The target is a DUF3293 domain-containing protein from Deinococcus: MTRRGPGPGPAPHRDPRHGDPLHGDPLRHAFLTTRYGTAAEPAWLSGRPGPGPGWAAGRWGIVTAWNPAGQQADSSSNAARQAELERRLRSLGRPFFPGHNGEGEWQEPTFIVRGLGPAELAGLGGDFGQAAVLHGSGTRAALLWLDGSQVTGAERRWLVSEPPQPA

The starting binder is a nanobody: QVQLVESGGGLVQPGGSLRLSCAASGFTLSNFHNYWVRQAPGKGPEWLSHMRGSDGNTKYTDSVKGRFTISRDNAKNTLYLQMNSLKPDDTAVYYCVAVRVGSQGVSYWGQGTQVTVSS

Residues are numbered sequentially along each chain. The target site includes helical residues Pro26, His29, Ala30, Phe31 and Thr33, with loops around Trp66, Trp106 and Gln130. Every structure and binding effect here is computed, and none is measured.

The starting design has no reliable pose, so its contacts are unknown. Does changing Phe32 to Trp in CDR1 weaken binding? No, predicted binding improves, and this variant becomes the current lead. Trp32 only grazes target Trp106, too little to explain the gain.

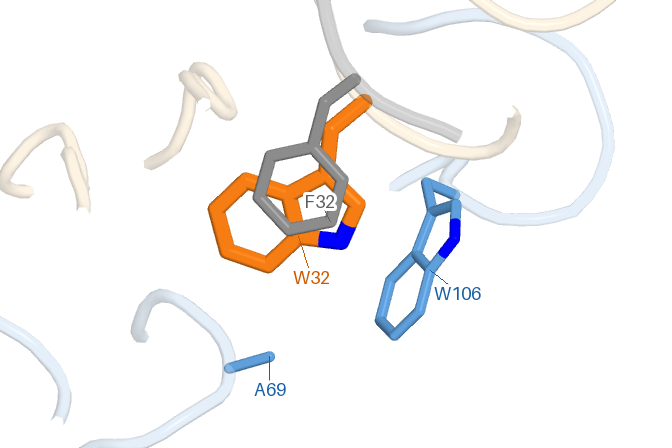
Phe32 to Trp, with the old side chain gray, the new one orange, and target Ala69 and Trp106 blue. The close-ups each come from a single predicted structure, whose polar contacts are dashed; some don't hold up in repeat predictions, and the text doesn't count them.

Binder Tyr35 hydrogen-bonds to target His29 and the backbone of Pro26 and Ala30. Asn57 in CDR2 rests on target Pro166, and Gln104 in CDR3 on target Pro68 and Gly129. Does binding fall with Tyr35 to Met, Asn57 to Gln and Gln104 to His? Yes, it is predicted to fall, and the lead stays. No dependable pose remains, possibly because methionine lacks tyrosine's hydroxyl, though any of the three could be responsible.

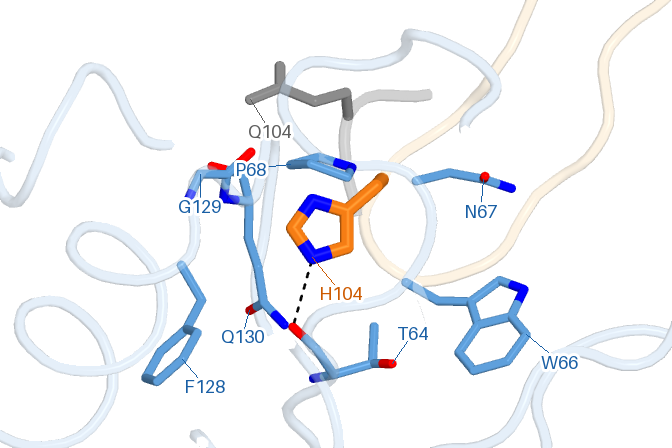
Gln104 to His, with target Asn67, Pro68 and Gly129.

Suppose we change His33 to Arg, where the binder lies against target Ala30. Is that an upgrade? Yes, a predicted upgrade, and it is kept. In a shifted pose, Arg33 retains that contact, hydrogen-bonds to target Thr33 and forms a salt bridge with target Glu103. Its reach and positive charge probably help.

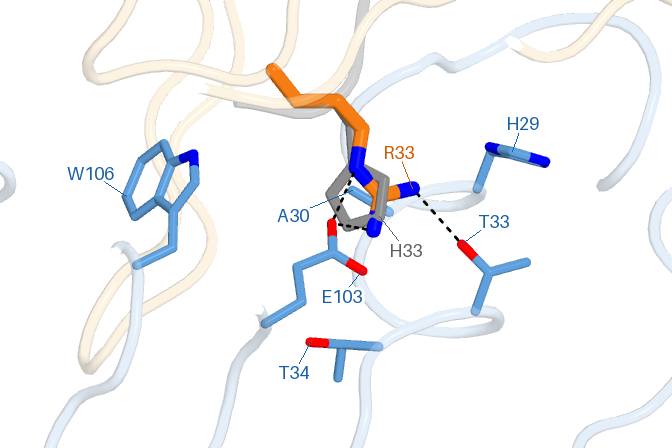
His33 to Arg, with target Ala30, Thr33 and Glu103.

Binder Asn31 makes a backbone hydrogen bond to target Trp106, which Gly53 brushes, while Ser107 grazes target Gly5. Do Asn31 to Asp, Gly53 to Tyr and Ser107 to Asn gain or lose affinity? They lose predicted affinity and are dropped. The pose moves, and Tyr53 meets target Glu103 while binder Arg52 loses its salt bridge there, a plausible cost. The bond to Trp106 also disappears.

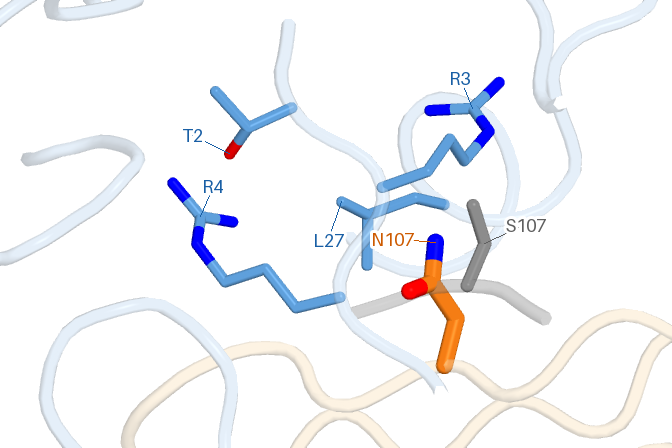
Ser107 to Asn, with target Arg3, Arg4 and Leu27.

Binder Trp32 now rests against target Trp106. What happens on reverting Trp32 to Phe? Predicted binding stays about level, so the lead keeps tryptophan. Phe32 has no lasting contact, but new framework contacts with target Pro6 and Pro10 may compensate.

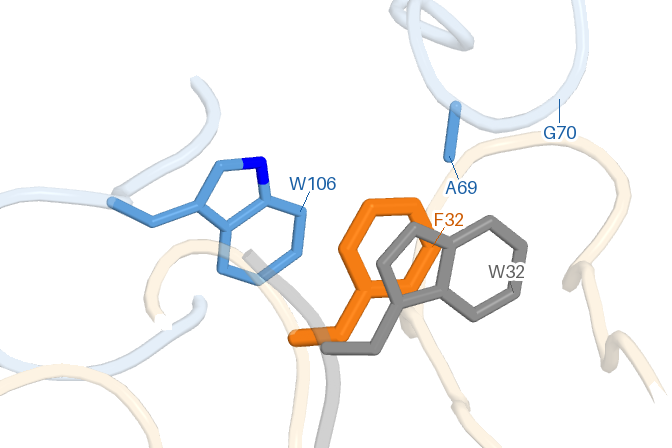
Trp32 to Phe, with target Ala69, Gly70 and Trp106.

In CDR3, Ser103 hydrogen-bonds to the backbone of target Trp66 and Asn67, and through its own backbone to target Glu108, Gln130 and Ala131. Does the Ser103 to Ala variant bind less well? No, about as well in the model, and the lead stands. Ala103 keeps the Glu108 bond and nestles against target Thr64, suggesting the hydroxyl is dispensable.

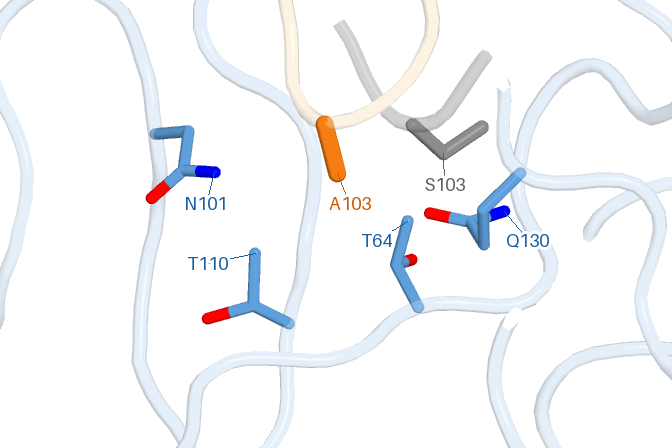
Ser103 to Ala, with the old binder overlaid on the new pose near target Thr64 and Gln130.

His50 in CDR2 leans on target His29. Does binding drop when His50 to Val accompanies the same Ser103 to Ala? No, predicted binding rises, and both are kept. The pose shifts, with Val50 hardly reaching His29 and Ala103 lying along target Thr64, Ala65 and Trp66. Binder Arg33 loses its salt bridge, while Trp47 gains a backbone bond with target Gly24. Since alanine alone is neutral, the smaller Val50 probably helps, perhaps by letting the binder resettle.

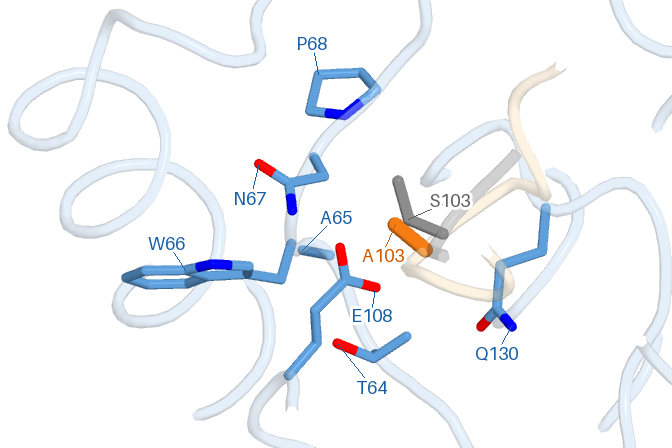
Ser103 to Ala, with target Thr64, Ala65 and Trp66.

Binder Tyr35 holds the target helix, and Val106 touches target Ala69. Would Tyr35 to Trp with Val106 to Ile be an upgrade? No, it is a large predicted downgrade and is discarded. In an altered pose, Trp35 bonds to the backbone of target Pro21, Ile106 meets the target loop around Gly70, and binder Arg33 leaves target Ala30 and Thr33. The bulkier ring may fit the helix poorly.

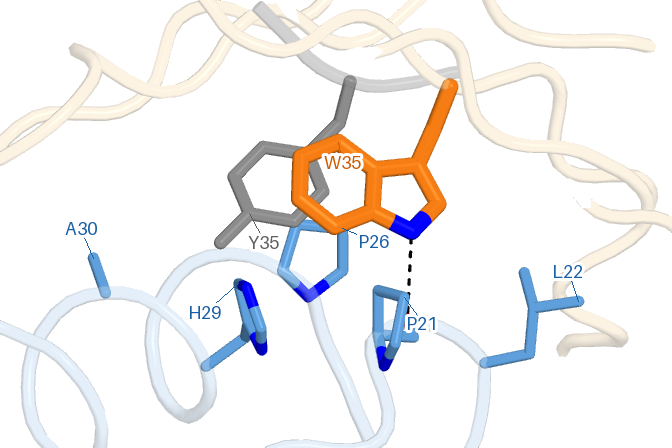
Tyr35 to Trp, with target Pro21, Pro26 and His29.

Binder Trp32 skims target Gln72 and Trp106, while Arg33 contacts target Ala30, Thr33 and Trp106. Is affinity gained or lost with Trp32 to Arg and Arg33 to Gln? Modelled affinity is lost, and the lead holds. Arg32 stays peripheral and Gln33 keeps only Trp106, so the missing hydrogen bonds to Thr33 are a likely cause.

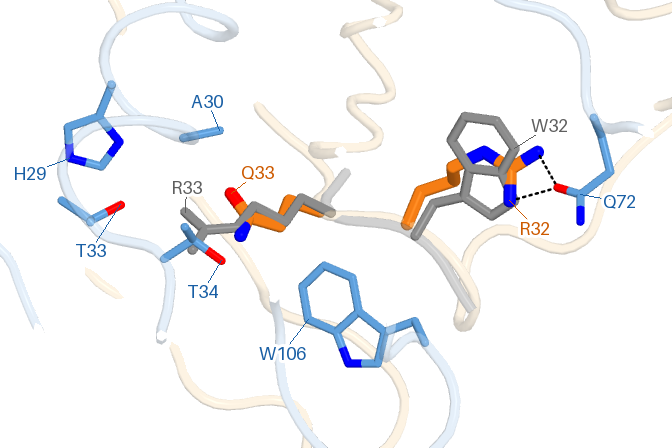
Arg33 to Gln and Trp32 to Arg, with target Thr33, Gln72 and Trp106.

What happens with Tyr35 to Val, at the target helix, and Lys59 to Val, which touches target Ala167? Predicted binding deteriorates sharply, and neither is kept. No trustworthy pose emerges. Valine probably cannot replace tyrosine's ring and hydrogen bonds, although losing Lys59 may also matter.

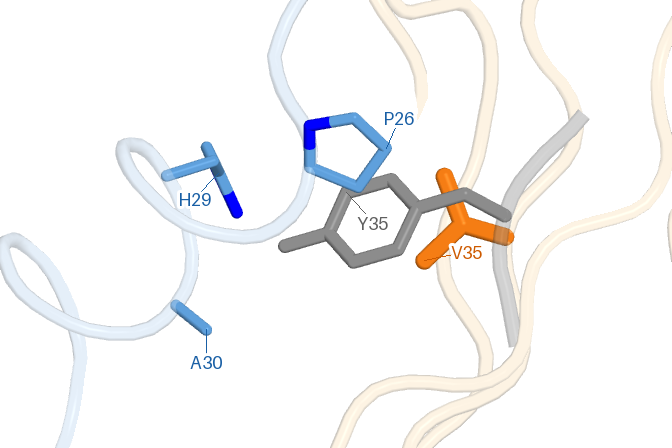
Tyr35 to Val, with target Pro26, His29 and Ala30.

Tyr108 in CDR3 lies against target Gly9 and Pro10. Does Tyr108 to Lys weaken binding? No, computed binding improves, making this the current lead. Lys108 finds no stable partner, so its contacts do not explain the result.

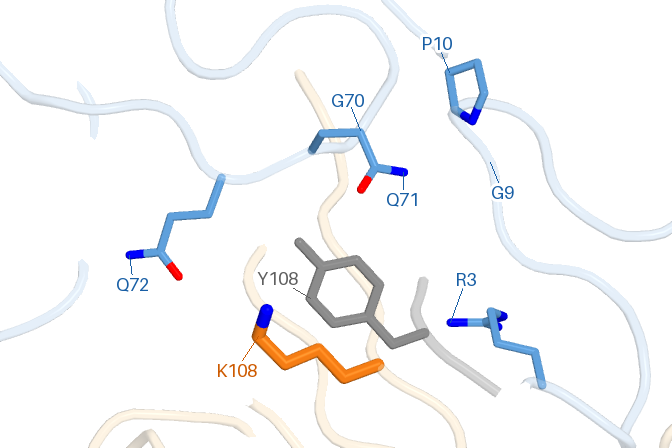
Tyr108 to Lys, with target Gly9, Pro10 and Gly70.

Binder Gly26 has no consistent contact, Val101 sits against target Ala30, Phe31 and Thr34, and Gly105 lightly touches target Phe31 and nearby residues. Does binding go down with Gly26 to Gln, Val101 to Leu and Gly105 to Ser? No, it is predicted to go up, and all three are kept. As the pose adjusts, Gln26 stays free, Leu101 keeps valine's partners and Ser105 settles on Phe31. Fuller packing on this largely hydrophobic patch may help, but no substitution is tested alone.

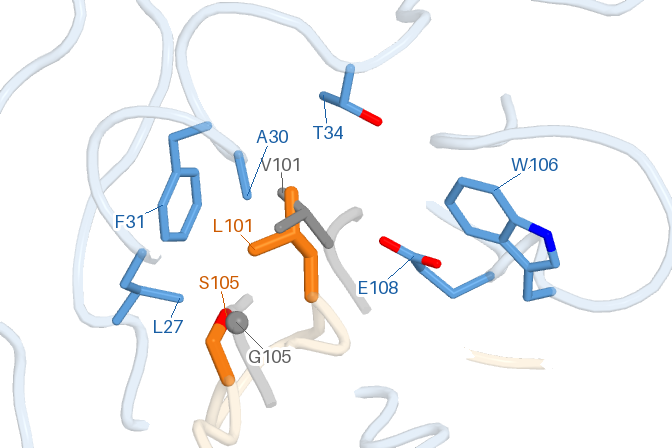
Val101 to Leu and Gly105 to Ser, with target Ala30, Phe31 and Thr34.

Binder Arg33 bonds to target Thr33, Arg52 pairs with target Glu103, and Val97 touches target Pro26. Are Arg33 to Ala, Arg52 to Tyr and Val97 to Leu an upgrade? No, they are a severe predicted downgrade and are dropped. The pose becomes uncertain, plausibly because both arginines' polar contacts are removed.

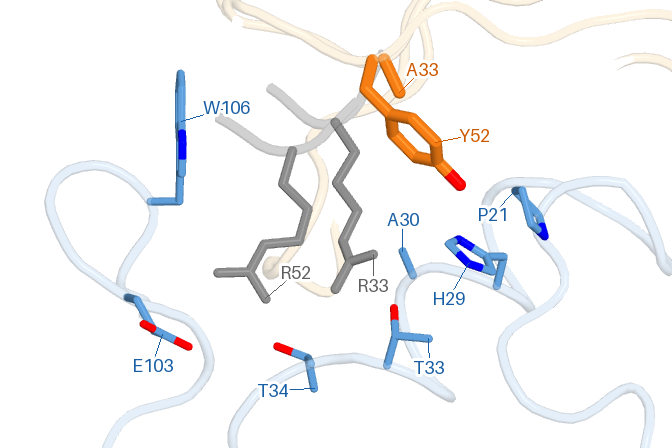
Arg33 to Ala and Arg52 to Tyr, with target Ala30, Thr33 and Glu103.

Gly102 in CDR3 just reaches target Thr64, Trp66, Pro68 and Glu108. Does Gly102 to His gain or lose affinity? It loses a great deal of predicted affinity, so glycine stays. His102 contacts target Phe31, Thr64 and Asn101, but the pose shifts and binder Ala103 leaves Thr64. Making room for the ring probably displaces the loop.

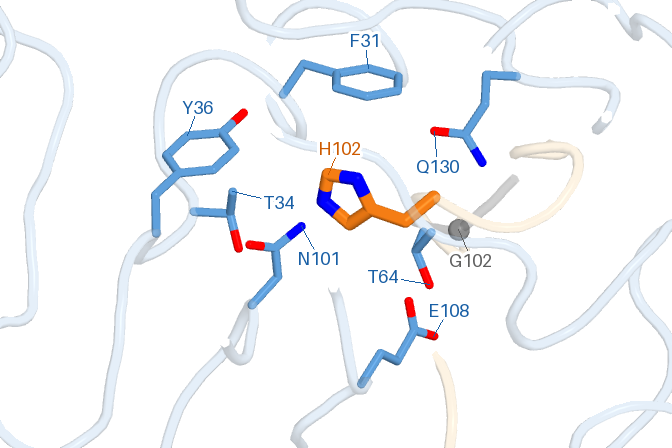
Gly102 to His, with target Phe31, Thr64 and Asn101.

Binder Trp32 now rests on target Ala69, and Lys108 remains unengaged. What follows from reverting Trp32 to Phe and Lys108 to Tyr? Predicted binding improves, and both are kept. Phe32 retains Ala69, Tyr108 grazes target Pro6 and Gly70, and binder Gln111 gains target Arg4. These small changes explain little, but the earlier results suggest that preferences here depend on the surrounding sequence.

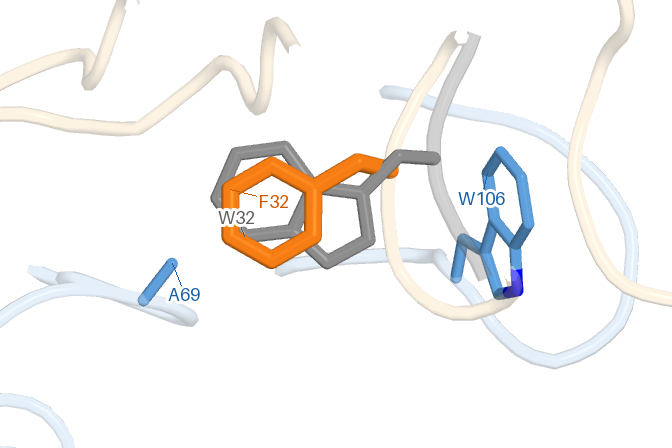
Trp32 to Phe, with target Ala69 and Trp106.

Binder Tyr35 still grips the target helix, and Arg100 lies across target Pro68, Ala69 and Trp106. Does a variant with Tyr35 to His and Arg100 to Tyr bind less well? Yes, far less well by prediction, and it is discarded. No convincing pose survives. Histidine may be too short for tyrosine's hydrogen bonds, though the two effects cannot be separated.

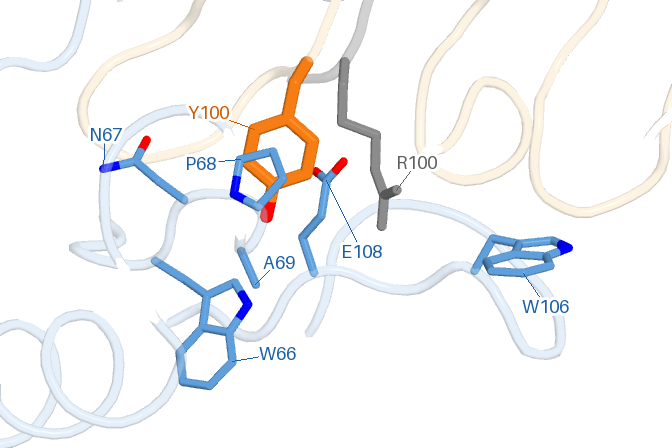
Arg100 to Tyr, with target Pro68, Ala69 and Trp106.

The best design, predicted to bind far better than the start, carries Gln26, Arg33, Val50, Leu101, Ala103 and Ser105: QVQLVESGGGLVQPGGSLRLSCAASQFTLSNFRNYWVRQAPGKGPEWLSVMRGSDGNTKYTDSVKGRFTISRDNAKNTLYLQMNSLKPDDTAVYYCVAVRLGAQSVSYWGQGTQVTVSS

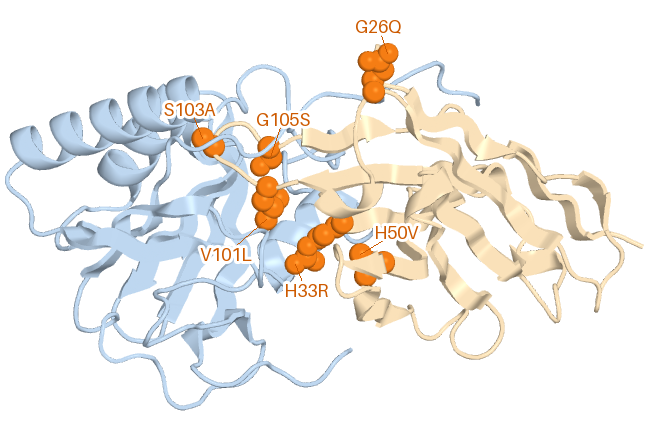
The final complex, with the target pale blue, the binder pale orange and side chains differing from the start as orange spheres.

The predictions favor a binder that holds both the target helix and its neighboring loops. At the helix, they favor Tyr35 for packing and hydrogen bonds, a long donor in Arg33, and hydrophobic Val97, Val99 and Leu101, with a compact Val50 nearby. At the loops, positive Arg52 pairs with target Glu103, Arg100 covers target Pro68 and Trp106, and a small residue at binder position 103 bonds through its backbone to target Trp66 and Gln130. Binder positions 32 and 108 appear more tolerant. The predictions argue against bulk at Gly102 and, on the evidence of combined substitutions only, against replacing Tyr35 or the interface arginines.